# Substitutions in a minibinder against a CGNR zinc finger protein

The target was a zinc finger CGNR domain-containing protein from Actinomycetes.

Target sequence: MPAGFPDFRLGNVLATSFTATLTERCGDAVERVPTPQRLVDWLAVSGLAVDSCTTGQLDLARELREAIHAAATAAALQEALPASAVQVINDRSAQGQASAVLTPEGQRRWRVSCVEDALGVIAADAISIIAGERDGKMALCASPTCRAAFFDTSQSRTRKWCDMNTCGNRQKKARFLANQRKNPAQA

Starting binder sequence: SMSPDEDFMYHLSILEKWLEGIIFDAENADDDEYNDIIANFDQLIQVLENFIDYYKDNPKYVKELKKLLDRAKREKKKLEEKIKAAQ

Predicted complex (target, then binder):
């Protein structure tokens, strides 16, 4: 990869896909959006494309990311939400001016003009899952180096791992790869 | 500073890796994880449809995005059929 950065961790929940731009928080932390351009790329593949990002806008994004992580962690533990995190989330939700667009196929898309608009959408998504408006449960990854907050939408609501492929089933993954007899020698 | 073609190919590679991760999860999932995996397919499909609309004036890019979209839909349907067969 020309960029040389760690891959993104993308999933079905926007807010927790965003907090997963920093992973292994209790271990050797992995920053997946270390530059403004990397955040532009993440927003593009998340359906919130913007043309550019300043270092100040990256700082706002990371501030929001950490606020969402703190609030989601507290929610998963059934603890009081940190007031400072709630304030950051509410400020980003209030400042963004994204608009919803209904497509002819009946889908919602977002029209955003700048990073702040995208952060507003992300903040609102975080509010919806923390406030219990969505069908699911806030949970913490059982991996001791990970401890990511994630939104469990499985029927059982008993998922232990934020990422089945990476955190949950390393033994299952190792057995699968060994059985596949993969040969990476091709370019 | 990447060219538009380099940006597109880079974003396409990210979406391909995302799909490959979902497929691996589907092959290794417990029964109670299938709904989350279906939702992840749906999210990727929505993002791909957004990319096709965004690049609608570039037939080469749309062609590549549609290949990935068709693959994602086939793999989602394969998982849905597996779930129904297990009921």
């Amino acid at each position: 990869m020309p960029a040389g950065f760690p891959d993104f961790r993308l999933g079905n929940v926007l807010a927790t896909s965003f907090t997963a731009t920093l992973t292994e928080r209790c271990g050797d932390a992995v920053e997946r959006v270390p530059t403004p351009q990397r955040l532009v790329d993440w927003l593009a593949v998340s359906g919130l494309a913007v043309d550019s990002c300043t270092t100040g806008q990256l700082d706002l994004a990371r501030e929001l990311r950490e606020a969402i992580h703190a609030a989601a962690t507290a929610a998963a533990l059934q603890e009081a939400l940190p007031a400072s995190a709630v304030q950051v989330i509410n400020d980003r939700s209030a400042q963004g001016q994204a608009s919803a667009v209904l497509t002819p196929e009946g889908q919602r898309r977002w029209r955003v003009s700048c990073v702040e608009d995208a952060l507003g959408v992300i903040a609102a998504d975080a509010i919806s899952i923390i406030a219990g408006e969505r069908d699911g449960k806030m949970a913490l990854c059982a991996s001791p180096t990970c401890r990511a907050a994630f939104f469990d939408t499985s029927q059982s609501r008993t998922r232990k791992w934020c990422d089945m492929n990476t955190c949950g089933n390393r033994q299952k993954k190792a057995r699968f790869l060994a059985n596949q007899r993969k040969n990476p020698a091709q370019a | 500073s990447m060219s538009p073609d380099e940006d597109f190919m880079y974003h396409l590679s990210i979406l391909e890796k995302w799909l490959e991760g979902i497929i691996f999860d589907a092959e290794n999932a417990d029964d109670d994880e299938y709904n989350d995996i279906i939702a992840n397919f749906d999210q990727l499909i929505q993002v791909l449809e957004n990319f096709i609309d965004y690049y609608k004036d570039n037939p080469k890019y749309v062609k590549e995005l549609k290949k990935l979209l068709d693959r994602a839909k086939r793999e989602k349907k394969k998982l849905e059929e597996k779930i129904k067969a297990a009921q």

Binding was never measured, and every structure and outcome described here is a computed prediction.

## W18R/Q46N

The binder substitutions W18R, in helix 1, and Q46N, in helix 2, together scored above the starting design. R18 did much as the tryptophan had, hydrogen bonding to the backbone of target L10 and lying against L10 and G11, while position 46 stayed at the fringe of the interface. Elsewhere, binder D25 gained a hydrogen bond to target N165, and binder D36 and N40 formed hydrogen bonds with target N12. These polar contacts may explain the gain, but neither substitution was tested alone. Both were carried forward into the parent sequence.

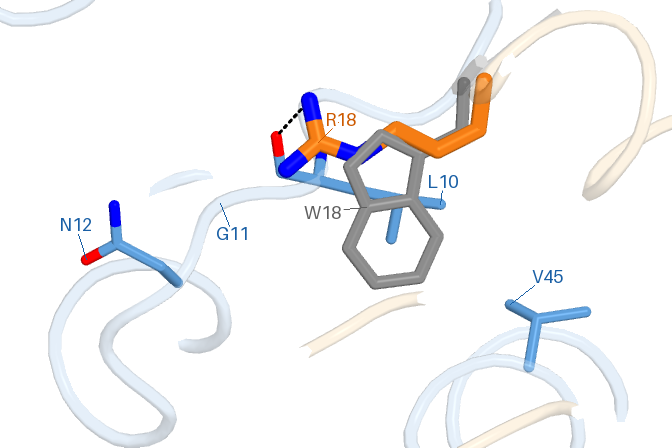
W18R beside target L10, G11, N12 and V45, with the old side chain in gray, the new one in orange and target residues in blue. In every panel, a dashed line is a polar contact in that particular model; a bond that most other predictions lack is treated as absent in the text.

## N50E/D53L

With N50E/D53L in helix 2, predicted affinity was far lower than for the parent sequence. Binder N50 had hydrogen bonded to target R109. Both new side chains rested against that arginine, but E50 formed neither a hydrogen bond nor a salt bridge, despite its complementary charge. More distant hydrogen bonds also went, including those from binder D25 to target N165 and from binder D32 to the backbone of target S156. The pair was not kept.

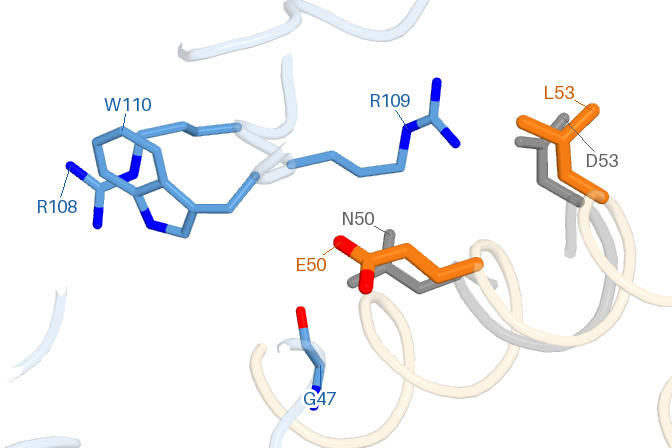
N50E/D53L with target G47, R108, R109 and W110.

## D25S

The helix 1 substitution D25S was predicted to destabilize the complex greatly. In the parent sequence the aspartate hydrogen bonded to target N165, whereas serine bonded to target N169 and the binder moved on the surface. New salt bridges, from binder R18 to target D163 and from binder E33 to target K172, did not make up the loss. The short, neutral serine probably lacked the reach or charge to hold this part of the helix in place.

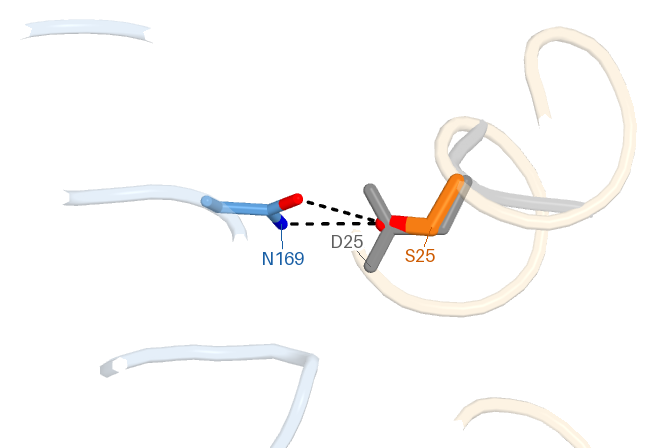
D25S and target N169, with the old binder laid onto the new pose.

## I14V/D25S

Combining I14V with D25S, both in helix 1, gave a variant that scored far below the parent sequence. Binder I14 had nestled against target F8 and V45, but valine, one carbon smaller, found no lasting contact. S25 again bonded to target N169 in place of N165, and the binder docked differently. Because D25S was already very costly alone, the valine's share of the loss could not be judged.

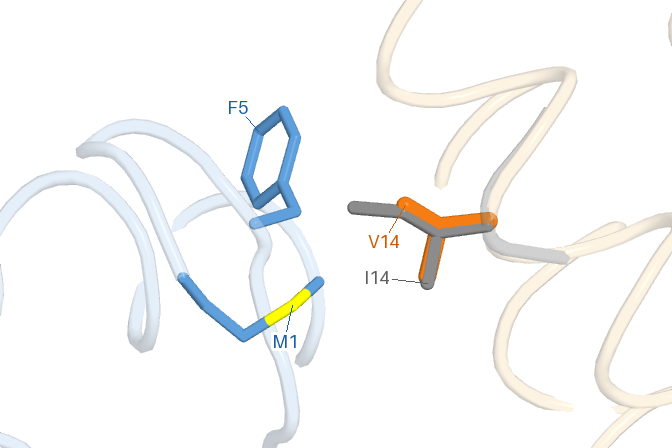
I14V with target M1 and F5, the old binder superimposed on the new pose.

## Y10F/F51K

Predicted affinity decreased sharply with Y10F in helix 1 and F51K in helix 2. Binder Y10 had lain against target M1, P2 and D41 and hydrogen bonded to R38, while binder F51 had covered target A44. The variant could not be placed reliably on the target. Removing the tyrosine hydroxyl and putting a charge at a nonpolar contact were both plausible causes.

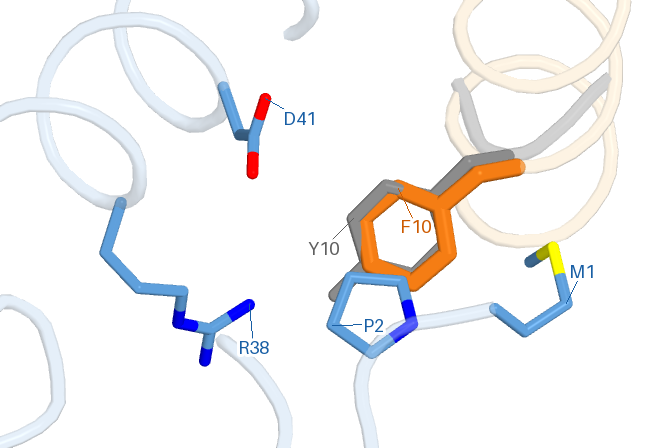
Y10F laid onto the parent's pose, near target M1, P2, R38 and D41.

## D25A/N40A

The variant D25A/N40A, with an alanine in each of the two helices, had a much lower predicted affinity than the parent sequence. Binder D25 had hydrogen bonded to target N165, and binder N40 to the side chain and backbone of target N12. A methyl group can make no such bonds. The binder took up another orientation, with A25 against target M164 and A40 only grazing it.

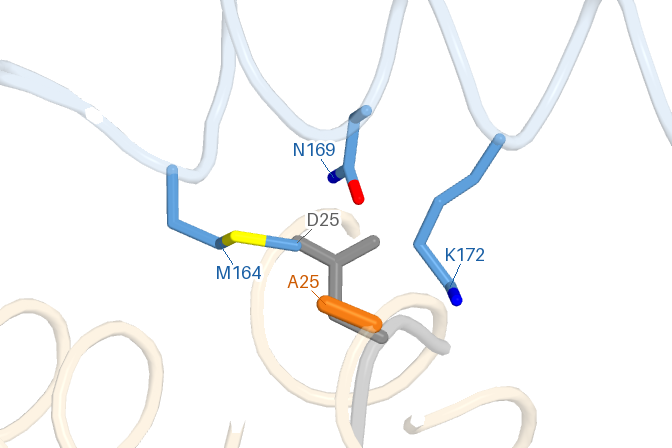
D25A near target M164, N169 and K172, with the old binder overlaid on the new pose.

## L15W/Y54H

Together, L15W in helix 1 and Y54H in helix 2 were predicted to destabilize the complex severely. Binder L15 had sat against target V45, and binder Y54 had lightly brushed target D51. Neither replacement held a steady contact, and the binder slid, separating its Y10 from target M1 and D41. Tryptophan may have been too bulky for the space beside V45, although the histidine could also have contributed.

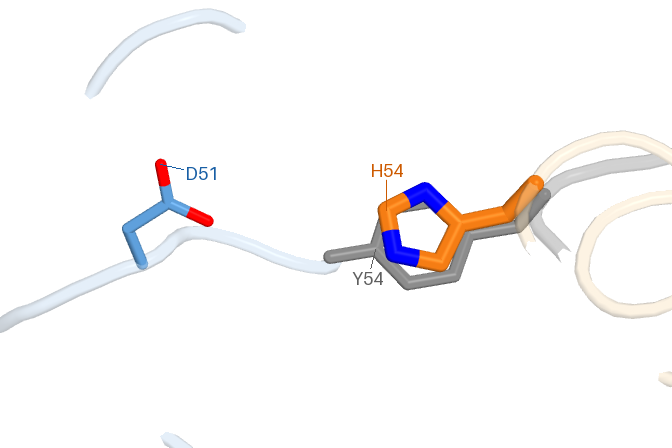
Y54H beside target D51.

## D32Y

On its own, D32Y in helix 2 scored far below the parent sequence. The aspartate had hydrogen bonded to both the backbone and the side chain of target S156. Tyrosine merely skimmed that loop at S154, Q155, S156 and T158, and the bond from binder D25 to target N165 disappeared as well. A compact carboxylate appeared to suit the loop's hydrogen bond donors much better than a large ring.

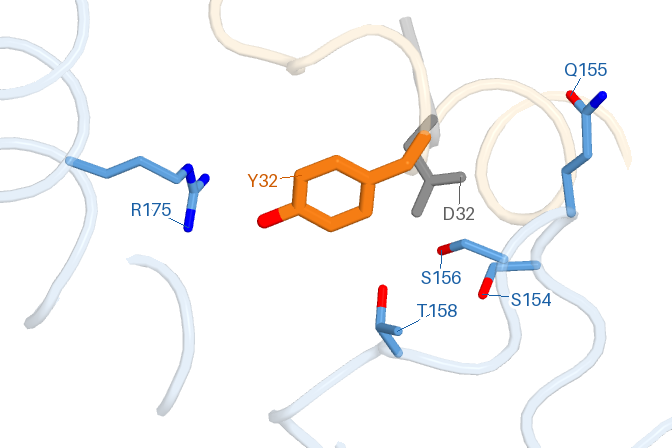
D32Y with target S154, Q155, S156, T158 and R175.

## I14Q

A large decrease in predicted affinity followed I14Q in helix 1. Isoleucine had made a hydrophobic contact with target F8 and V45, and with glutamine no dependable binding arrangement emerged. Burying an amide among nonpolar side chains leaves its hydrogen bonding groups unsatisfied, which probably explained why one substitution unsettled the whole complex.

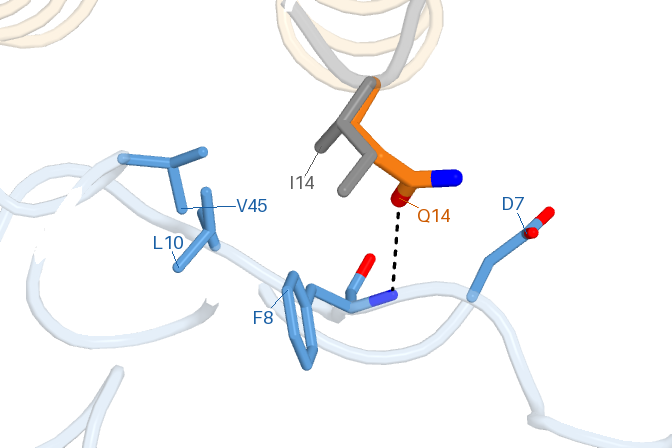
I14Q among target D7, F8, L10 and V45.

## D25L/A39Q

Predicted affinity was far lower when D25L in helix 1 was paired with A39Q in helix 2. In the parent sequence, D25 bonded to target N165 and A39 fitted against target N12. The variant's position on the target was too uncertain to assign new contacts. Leucine approaches aspartate in size but cannot hydrogen bond through its side chain, so the result fitted a need for polar chemistry at position 25, though crowding by Q39 was also possible.

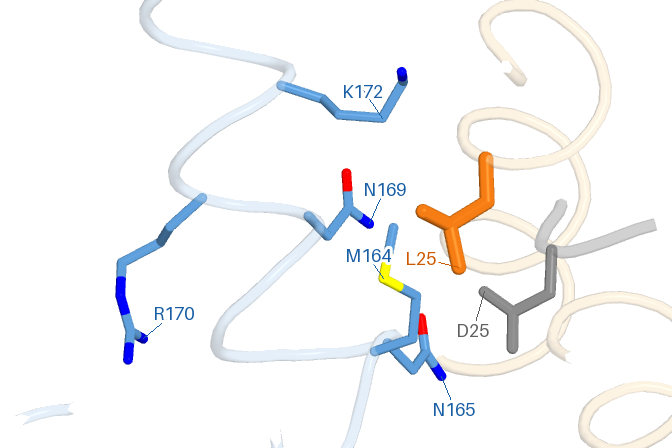
D25L with target M164, N165, N169, R170 and K172.

## H11L/D25A

The helix 1 pair H11L/D25A scored far below the parent sequence. Binder H11 had played a double role, hydrogen bonding to target D41 while leaning on D41, A44 and V45. In the rearranged complex, L11 made only glancing contact with target M1, and A25 lay against target M164 without the bond to N165. Losing polar anchors at well separated points probably freed the helix to settle elsewhere.

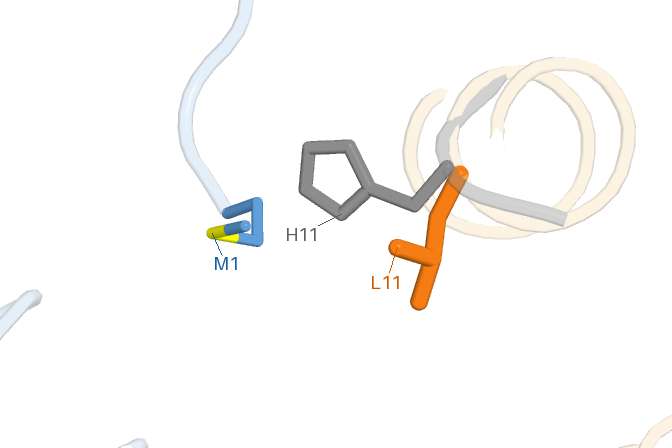
H11L and target M1, with the old binder laid onto the new pose.

## M2V/V47H

M2V, in the binder's N-terminal loop, and V47H, in helix 2, were jointly predicted to destabilize the complex strongly. M2 had touched target P2, and V47 had fitted closely against target V45, S46 and G47. No trustworthy placement was found for the variant. The larger, more polar histidine may not have fitted the valine's site, but its effect was not separated from that of M2V.

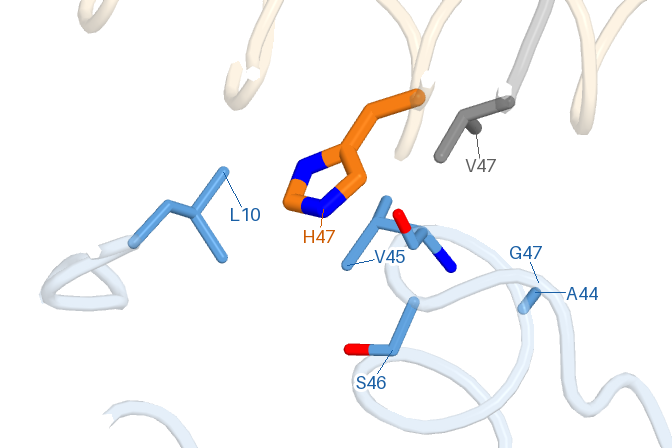
V47H with target L10, A44, V45, S46 and G47.

## D36T/A39N

Predicted affinity decreased steeply with D36T/A39N in helix 2. Although close to the like charge of target D152, binder D36 had formed a salt bridge with target R159 and hydrogen bonds to T153 and the S154 backbone. Threonine gave up this network and simply rested on target D163. Binder N39 picked up a hydrogen bond to target T153, but the binder was displaced and its R18, D25 and N40 all lost hydrogen bonds. The missing carboxylate was a likely, though unproven, cause.

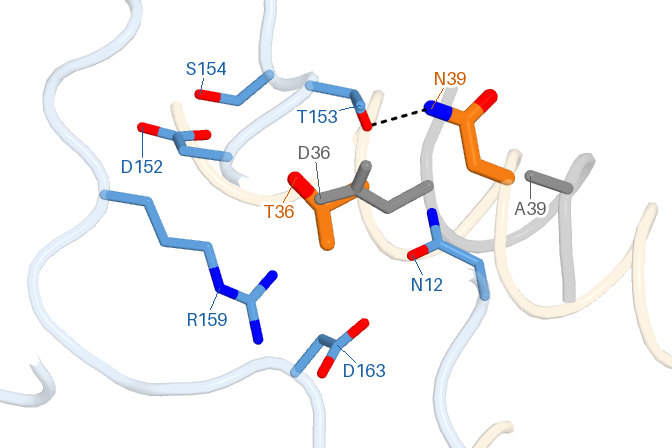
D36T/A39N with target N12, D152, T153, S154, R159 and D163.

## S13Y

The variant with S13Y in helix 1 scored below the parent sequence. Serine had scarcely reached target M1, whereas tyrosine settled against target P2. The added contact brought no benefit, and the contacts did not explain the decline.

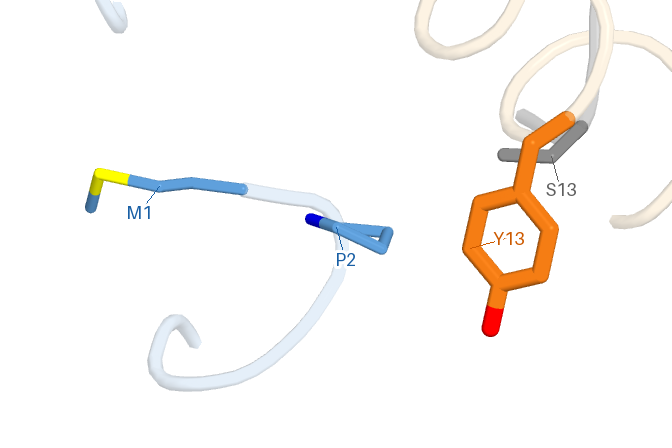
S13Y next to target M1 and P2.

## K17N

With K17N in helix 1, predicted affinity was much lower. The lysine had formed a salt bridge with target D7, while the shorter, uncharged asparagine had no consistent partner. Binder H11 also lost touch with target A44, and binder D25 lost its bond to target N165. The salt bridge therefore seemed to help seat the whole of helix 1.

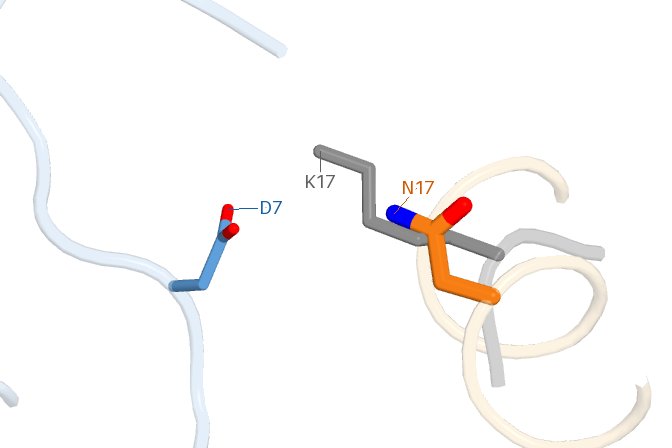
K17N and target D7.

## R18Y/E49Y

R18Y in helix 1 and E49Y in helix 2 left predicted affinity about unchanged. Y18 traded the hydrogen bond to the target L10 backbone for packing across target F8, R9, L10 and V45. Y49 gave up a salt bridge with target R109 and lay against target E105 and Q107. New packing may have offset the lost polar contacts, or one substitution may have offset the other. The parent sequence was retained.

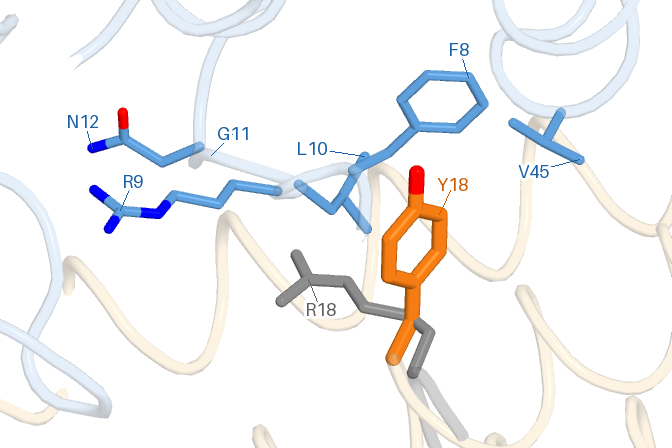
R18Y with target F8, R9, L10, G11, N12 and V45.

## F24Y/N50T

The variant carrying F24Y in helix 1 and N50T in helix 2 scored about level with the parent sequence. Either ring at position 24 only brushed target N165. T50 lost the asparagine's hydrogen bond to target R109 but stayed against that residue and also reached target G47, which suggested that the bond was dispensable. Neither substitution was carried forward.

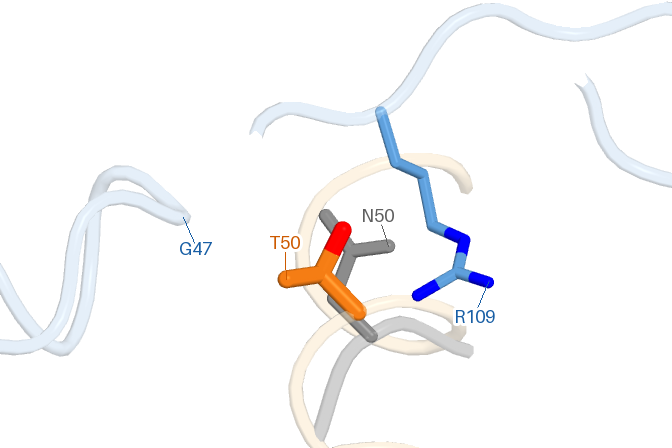
N50T beside target G47 and R109.

## D7N

Predicted affinity increased with D7N in the binder's helix 1. The aspartate had lain at the edge of the interface near target Q37, and asparagine made similarly faint contact with Q37 and D41. Removing a negative charge near target D41 may have eased repulsion, though such light contacts left the cause uncertain. Farther off, binder D32 gained a backbone hydrogen bond with target Q155 and binder D36 drew against target R159, while some contacts with target N12 were lost. The substitution was kept.

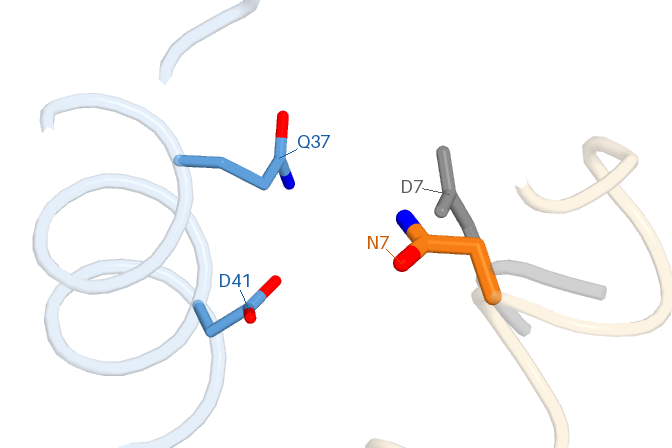
Binder D7N with target Q37 and D41.

## D7N/W18R/Q46N and what the target wants

The best design overall carried D7N/W18R/Q46N. It scored far above the starting design, and its interface was predicted with confidence.

Final binder sequence: SMSPDENFMYHLSILEKRLEGIIFDAENADDDEYNDIIANFDQLINVLENFIDYYKDNPKYVKELKKLLDRAKREKKKLEEKIKAAQ

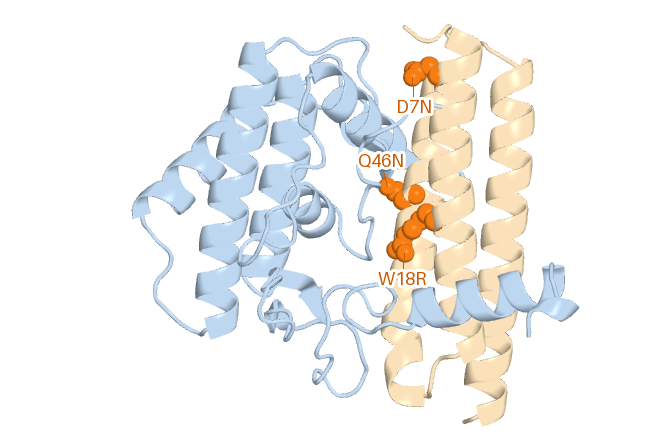
The final complex, with the target in pale blue, the binder in pale orange and side chains that differ from the start as orange spheres.

Around target F8, A44 and V45, the predictions favored nonpolar side chains, supplied by binder I14, L15, V47 and F51. The evidence was clearest at position 14, where glutamine alone was very costly, since the others were changed only in pairs. Beside this patch they favored a long, positive side chain at binder position 17 to meet target D7. With less certainty, they also favored rings able to hydrogen bond at positions 10 and 11, facing target R38 and D41.

On the polar side of the site, the predictions favored aspartate at binder positions 25, 32 and 36, with single substitutions supporting the first two. In the final design, D25 engaged target N165 and R170, D32 held target Q155 and S156, and D36 joined target N12, T153 and R159. The amide of binder N40 added a hydrogen bond to the target N12 backbone.

There was more freedom at binder positions 18, 24, 46, 49 and 50, at least in certain pairings, and neutral asparagine was preferred to aspartate at position 7. The predictions argued against removing the anchoring aspartates or K17, placing polar or oversized residues on the hydrophobic patch, and introducing N50E/D53L or a tyrosine at position 13. New contacts generally failed to compensate when the binder's existing anchors were lost.